# An antibody Fv against the GspB C-terminal domain

## The starting interface

The target was the C-terminal domain of the type II secretion system protein GspB from Sphaerotilaceae. All structures and effects on binding described here were computed, not measured.

Target sequence: MPRLAELPDSTRRDLPKLAISGSVYSDDPASRFVMINGEVMREGARLGPELVLEHIGPRELVLRFRGQRYRQPI

Starting Fv: VH: EVQLVESGGGLVQPGGSLRLSCAASGFTILDKRIHWVRQAPGKGLEWVASILSLVGDTSYADSVKGRFTISADTSKNTAYLQMNSLRAEDTAVYYCARLLQFEFIGEKFEDYWGQGTLVTVSS VL: DIQMTQSPSSLSASVGDRVTITCRASQSVYSYLAWYQQKPGKAPKLLIYSASSLQSGVPSRFSGSRSGTDFTLTISSLQPEDFATYYCQQRQSYPFTFGQGTKVEIK

Numbering is sequential along each chain. H: and L: mark the antibody's heavy and light chains, and residues without a prefix belong to the target.

CDR-H3 lay across the target's strands, with H:Phe102 against Ile36, Asn37, Glu39, Met41 and Leu47, and H:Glu103 to H:Ile105 along the stretch from Arg42 to Arg46. CDR-H2 covered Phe33, Met35 and Val40, while L:Tyr30 and L:Tyr32 rested on Pro16. Each mutant was made from, and compared with, the best design so far, called the reference.

## CDR-H3 and its surroundings

For H:Asp31Thr + H:Ile105Leu, the predicted strength of binding persisted. Position 31 swapped a faint touch on Arg42 for one on Val40. H:Leu105 still packed against Gly44 but lacked isoleucine's backbone hydrogen bond to it and its contact with Val52, losses that apparently mattered little. The starting design remained the reference.

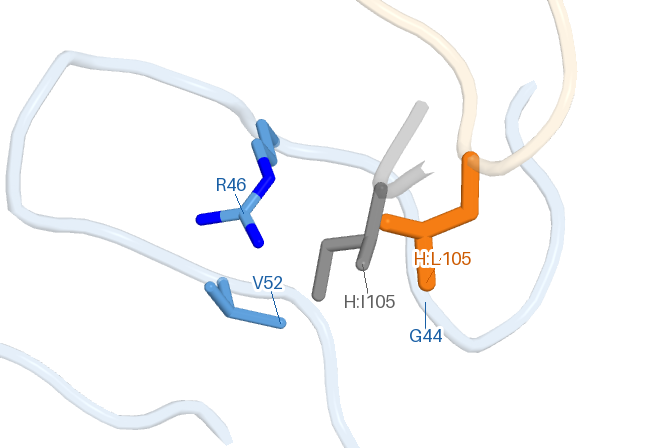
H:Ile105Leu near Gly44, Arg46 and Val52, with the old side chain gray, the new one orange and target residues blue. Throughout, dashed lines are the polar contacts of just the one model drawn; the description keeps to bonds found in a majority of the models.

With H:Phe104Gln, binding was predicted to improve greatly. Phenylalanine had lain against Arg42 and Ala45; glutamine kept the Arg42 packing and added a hydrogen bond to its backbone. This polar loop probably suited a hydrogen-bonding partner better than an aromatic ring. The mutant became the reference.

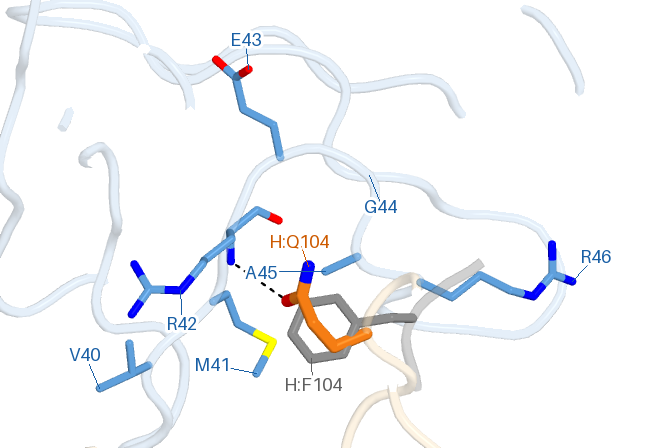
H:Phe104Gln beside the target stretch from Val40 to Arg46.

Relative to this new reference, H:Glu103Trp left modelled binding about the same. The salt bridge to Arg46 disappeared, while packing and the backbone-to-backbone hydrogen bond with that residue survived. The charge pair therefore seemed dispensable. The change was not kept.

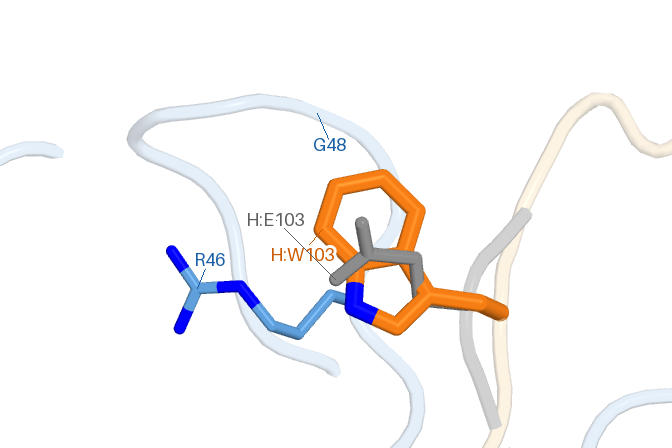
H:Glu103Trp with Arg46 and Gly48.

Predicted affinity for H:Leu99Ile was essentially unaltered. Both isomers only grazed Glu39, so moving the branch point probably made little difference to the interface. Leucine stayed.

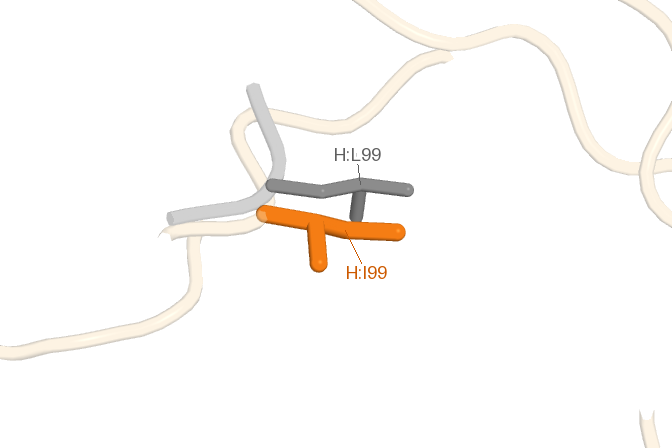
H:Leu99Ile, with no target residue close enough to be drawn.

## The heavy chain from Phe33 to Gly44 of the target

H:Arg33Tyr had a neutral influence on computed binding. Tyrosine packed on Gly38 as arginine had, but without the hydrogen bond to its backbone. CDR-H2 contacts shifted and H:Gln101 gained a hydrogen bond to Asn37, perhaps in compensation. Arginine was retained.

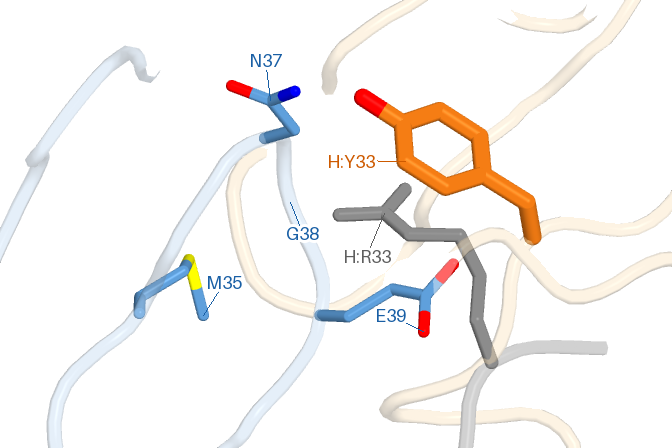
H:Arg33Tyr with Met35, Asn37, Gly38 and Glu39.

For H:Leu52Trp, the predicted strength of binding shrank sharply. Leucine had covered Met35 and Val40, whereas tryptophan met Met35 and Gly38. H:Arg33 lost its hold on Gly38, and H:Leu54 came off Phe33. The indole was probably too bulky to fit without displacing its neighbours, and the mutant was dropped.

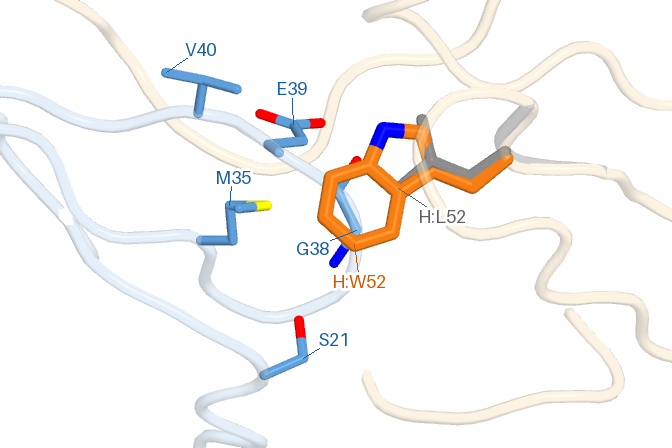
H:Leu52Trp near Met35, Gly38 and Val40, with the old binder laid onto the new pose.

The prediction for H:Ile105Tyr was little changed from the reference. Either side chain packed on Gly44 alone, so the larger ring found no additional surface. It was not adopted.

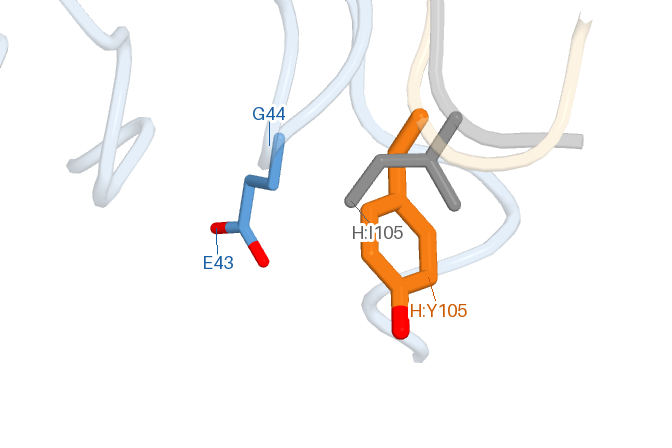
H:Ile105Tyr with Glu43 and Gly44.

With H:Leu54Phe, modelled binding again held steady. Phenylalanine took over leucine's contact with Phe33, suggesting that either hydrophobic side chain served here, with no clear reward for pairing two rings. The reference stood.

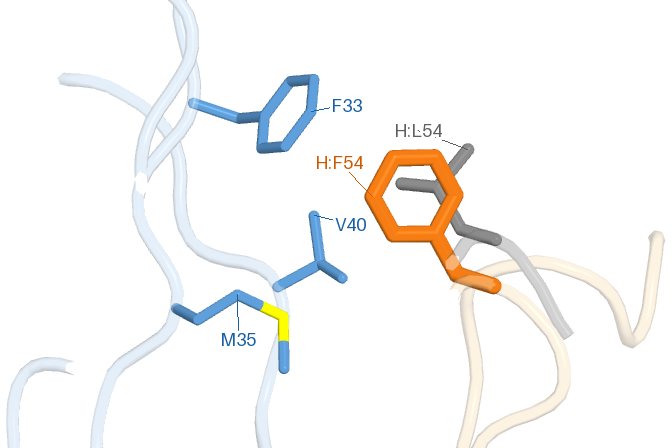
H:Leu54Phe with Phe33, Met35 and Val40.

## CDR-L1 at Pro16

Expected affinity for L:Tyr30His was about the same. Histidine preserved the packing on Pro16 and added hydrogen bonds to the backbones of Leu15 and Lys17. These brought no net gain, possibly because exposed backbone is already well served by water. Tyrosine stayed.

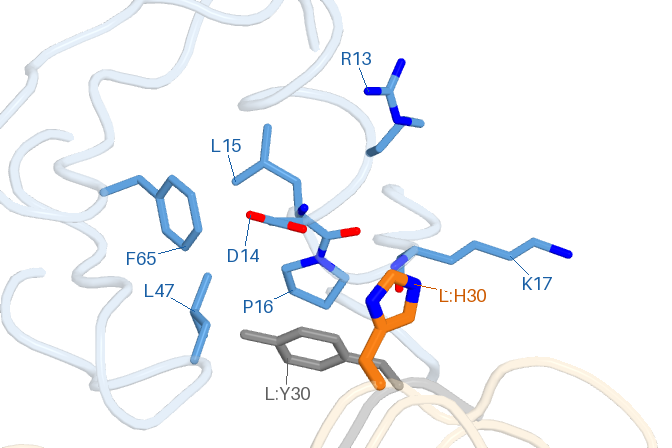
L:Tyr30His beside the target stretch from Arg13 to Lys17.

L:Tyr30Val disfavored binding in the prediction. Valine still touched Pro16, so the contacts alone did not explain the loss. Since histidine had been tolerated, a flat ring may cover proline better than a short, branched side chain. The change was discarded.

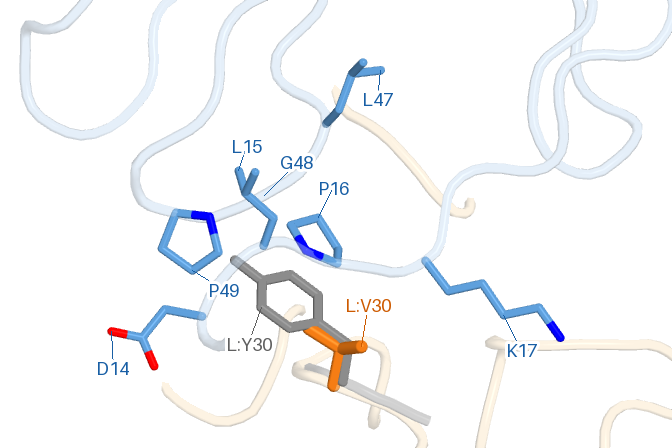
L:Tyr30Val with Leu15, Pro16, Lys17 and Pro49.

## Around Asn37 to Arg46

For H:Asp31Gln + H:Gln104Trp, the computed strength of binding fell. Position 31 traded the salt bridge it made with Arg42 in this reference for packing on Val40. H:Trp104 spread over Arg42, Glu43 and Ala45 but lost the hydrogen bond to the Arg42 backbone. That fitted the earlier preference for glutamine over an aromatic ring, although either change could have been responsible. Neither was kept.

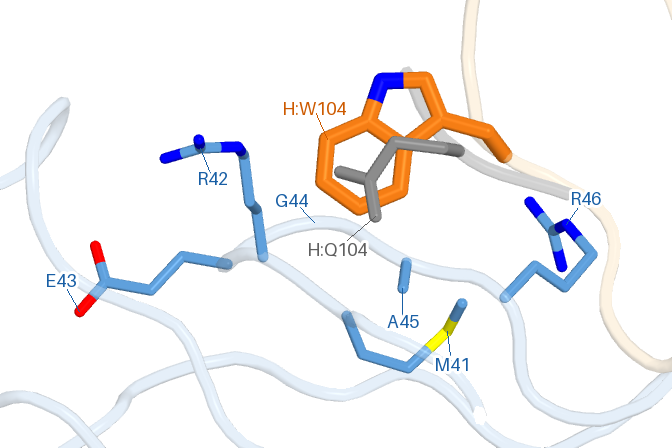
H:Gln104Trp beside the target stretch from Met41 to Arg46.

H:Leu100Asn + H:Glu103Gln was predicted to bind better than the reference. Leucine had made no lasting contact, and asparagine just reached Glu39. H:Gln103 gave up the salt bridge and packing with Arg46 but kept the backbone pairing. Between them, H:Gln101 gained packing on Asn37 and a backbone hydrogen bond to Glu39, and H:Phe102 reached Leu18. The loop seemed better seated, though this mutant could not apportion the credit. Both changes entered the reference.

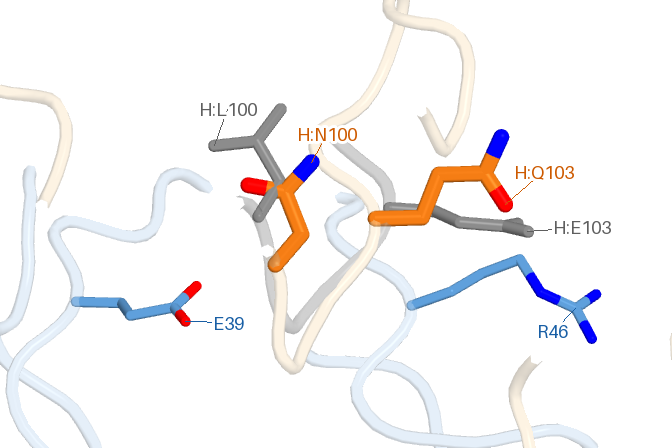
H:Leu100Asn + H:Glu103Gln with Glu39 and Arg46.

With L:Gln92Thr, predicted binding persisted largely unchanged. The shorter threonine lost the hydrogen bond to the Lys17 backbone and only brushed Asn37, while H:Gln101 gained a hydrogen bond to Asn37. The Lys17 bond appeared expendable, but glutamine was retained.

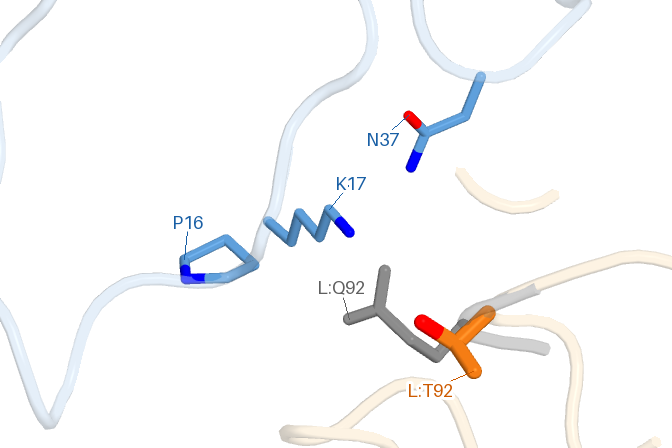
L:Gln92Thr with Pro16, Lys17 and Asn37.

Modelled affinity for H:Ile105Pro improved. Where isoleucine had met only Gly44, proline nestled against Arg42, Glu43, Gly44 and Ala45. Elsewhere, H:Asp31 formed a salt bridge with Arg42, H:Gln101 hydrogen-bonded to Asn37 and H:Phe102 made a backbone hydrogen bond to Glu39, although L:Gln92 released Lys17. Proline's compact ring and restricted backbone may have fitted CDR-H3 to this turn in a way that leucine and tyrosine had not. This mutant became the reference.

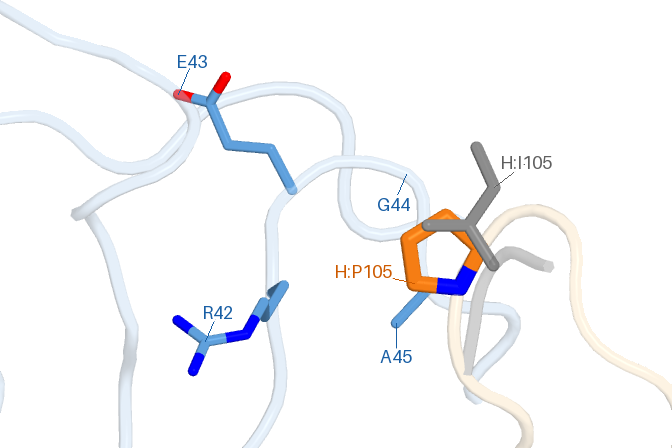
H:Ile105Pro with Arg42, Glu43, Gly44 and Ala45.

## The flanking loops and position 100 of CDR-H3

H:Leu52Ser + L:Tyr30Gln strongly disfavored predicted binding. Serine made no stable contact where leucine had covered Met35 and Val40. Glutamine only skimmed Asp14, Leu15 and Pro16, where tyrosine had packed on Pro16 and Pro49, and L:Ser50 also lost Pro49. Nonpolar packing had thinned on both flanks, so neither change could be singled out. Both were dropped.

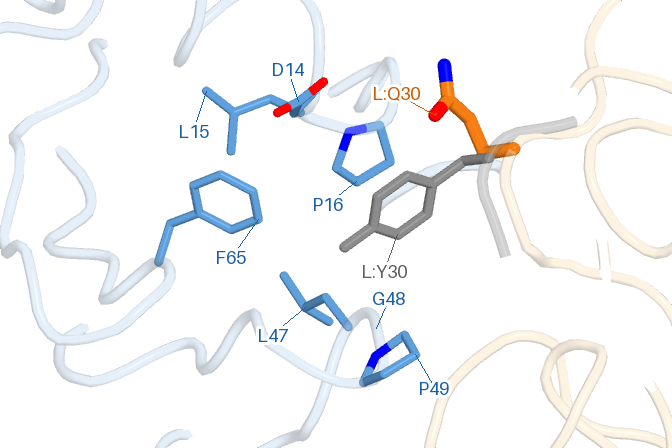
L:Tyr30Gln with Asp14, Leu15, Pro16 and Pro49.

For L:Tyr32Lys, the expected strength of binding dropped steeply. Lysine kept the hydrogen bond to the Leu47 backbone but no longer packed on Pro16. In CDR-H3, H:Phe102 lost Glu39 and H:Pro105 lost Glu43. The ring probably both covered the proline and helped position the neighbouring loop, which a flexible, charged chain could not do. Tyrosine stayed.

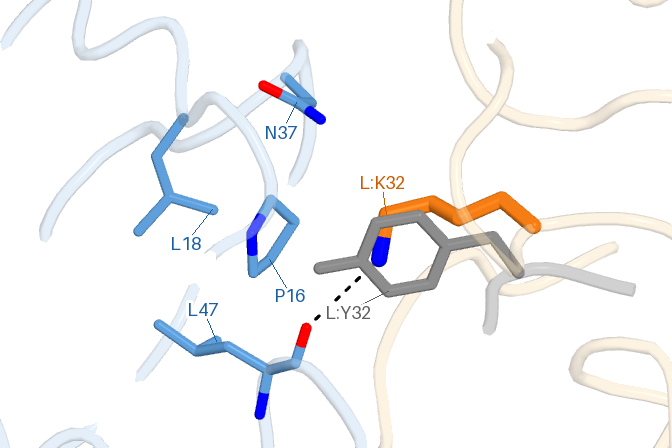
L:Tyr32Lys with Pro16, Leu18, Asn37 and Leu47.

The prediction for H:Asn100Leu was weaker binding than the reference. Restoring leucine removed the faint contact with Glu39; H:Asp31 also lost Val40 and Arg42, and H:Val55 lost Met35. This isolated a benefit from asparagine in this background. With so little direct contact, it may have acted through loop shape. Asparagine was kept.

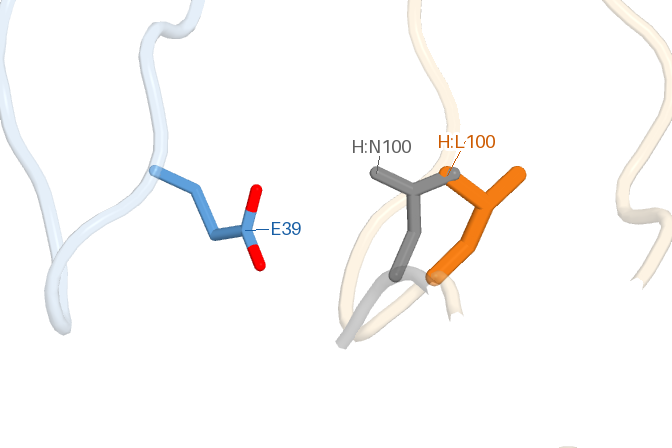
H:Asn100Leu with Glu39.

## The resulting interface

The best design carried H:Leu100Asn + H:Glu103Gln + H:Phe104Gln + H:Ile105Pro, all in CDR-H3. It was predicted to bind far better than the starting design, and its interface was modelled with confidence.

Final Fv: VH: EVQLVESGGGLVQPGGSLRLSCAASGFTILDKRIHWVRQAPGKGLEWVASILSLVGDTSYADSVKGRFTISADTSKNTAYLQMNSLRAEDTAVYYCARLNQFQQPGEKFEDYWGQGTLVTVSS VL: DIQMTQSPSSLSASVGDRVTITCRASQSVYSYLAWYQQKPGKAPKLLIYSASSLQSGVPSRFSGSRSGTDFTLTISSLQPEDFATYYCQQRQSYPFTFGQGTKVEIK

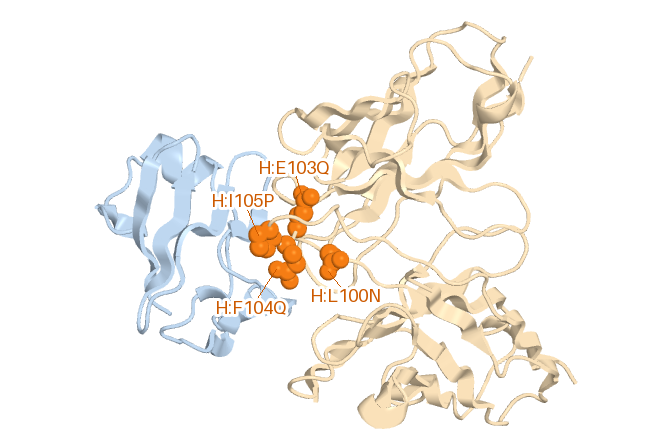
The whole final complex, with the target pale blue, the binder pale orange and the side chains that differ from the start as orange spheres.

The predictions favored a CDR-H3 that followed the target from Asn37 to Arg46 through hydrogen bonds, largely to backbone. H:Phe102, never varied, sat at its centre among Leu18, Ile36, Met41 and Leu47. Around it, the preferred residues were a small polar asparagine at H:100, a glutamine at H:104 to bond with the backbone of Val40 and Arg42, and proline at H:105 against the turn. H:103 paired with Arg46 through its backbone and did not appear to need a negative charge.

On the flanks, the predictions favored a medium-sized hydrophobic side chain at H:52 over Met35 and Val40, a ring at L:30 against Pro16, and tyrosine at L:32. H:33, H:54, H:99 and L:92 each tolerated the one alternative tried, without gain. The predictions argued against tryptophan at H:52, an aromatic at H:104, leucine at H:100, valine at L:30 and lysine at L:32, and against stripping nonpolar packing from both flanks at once.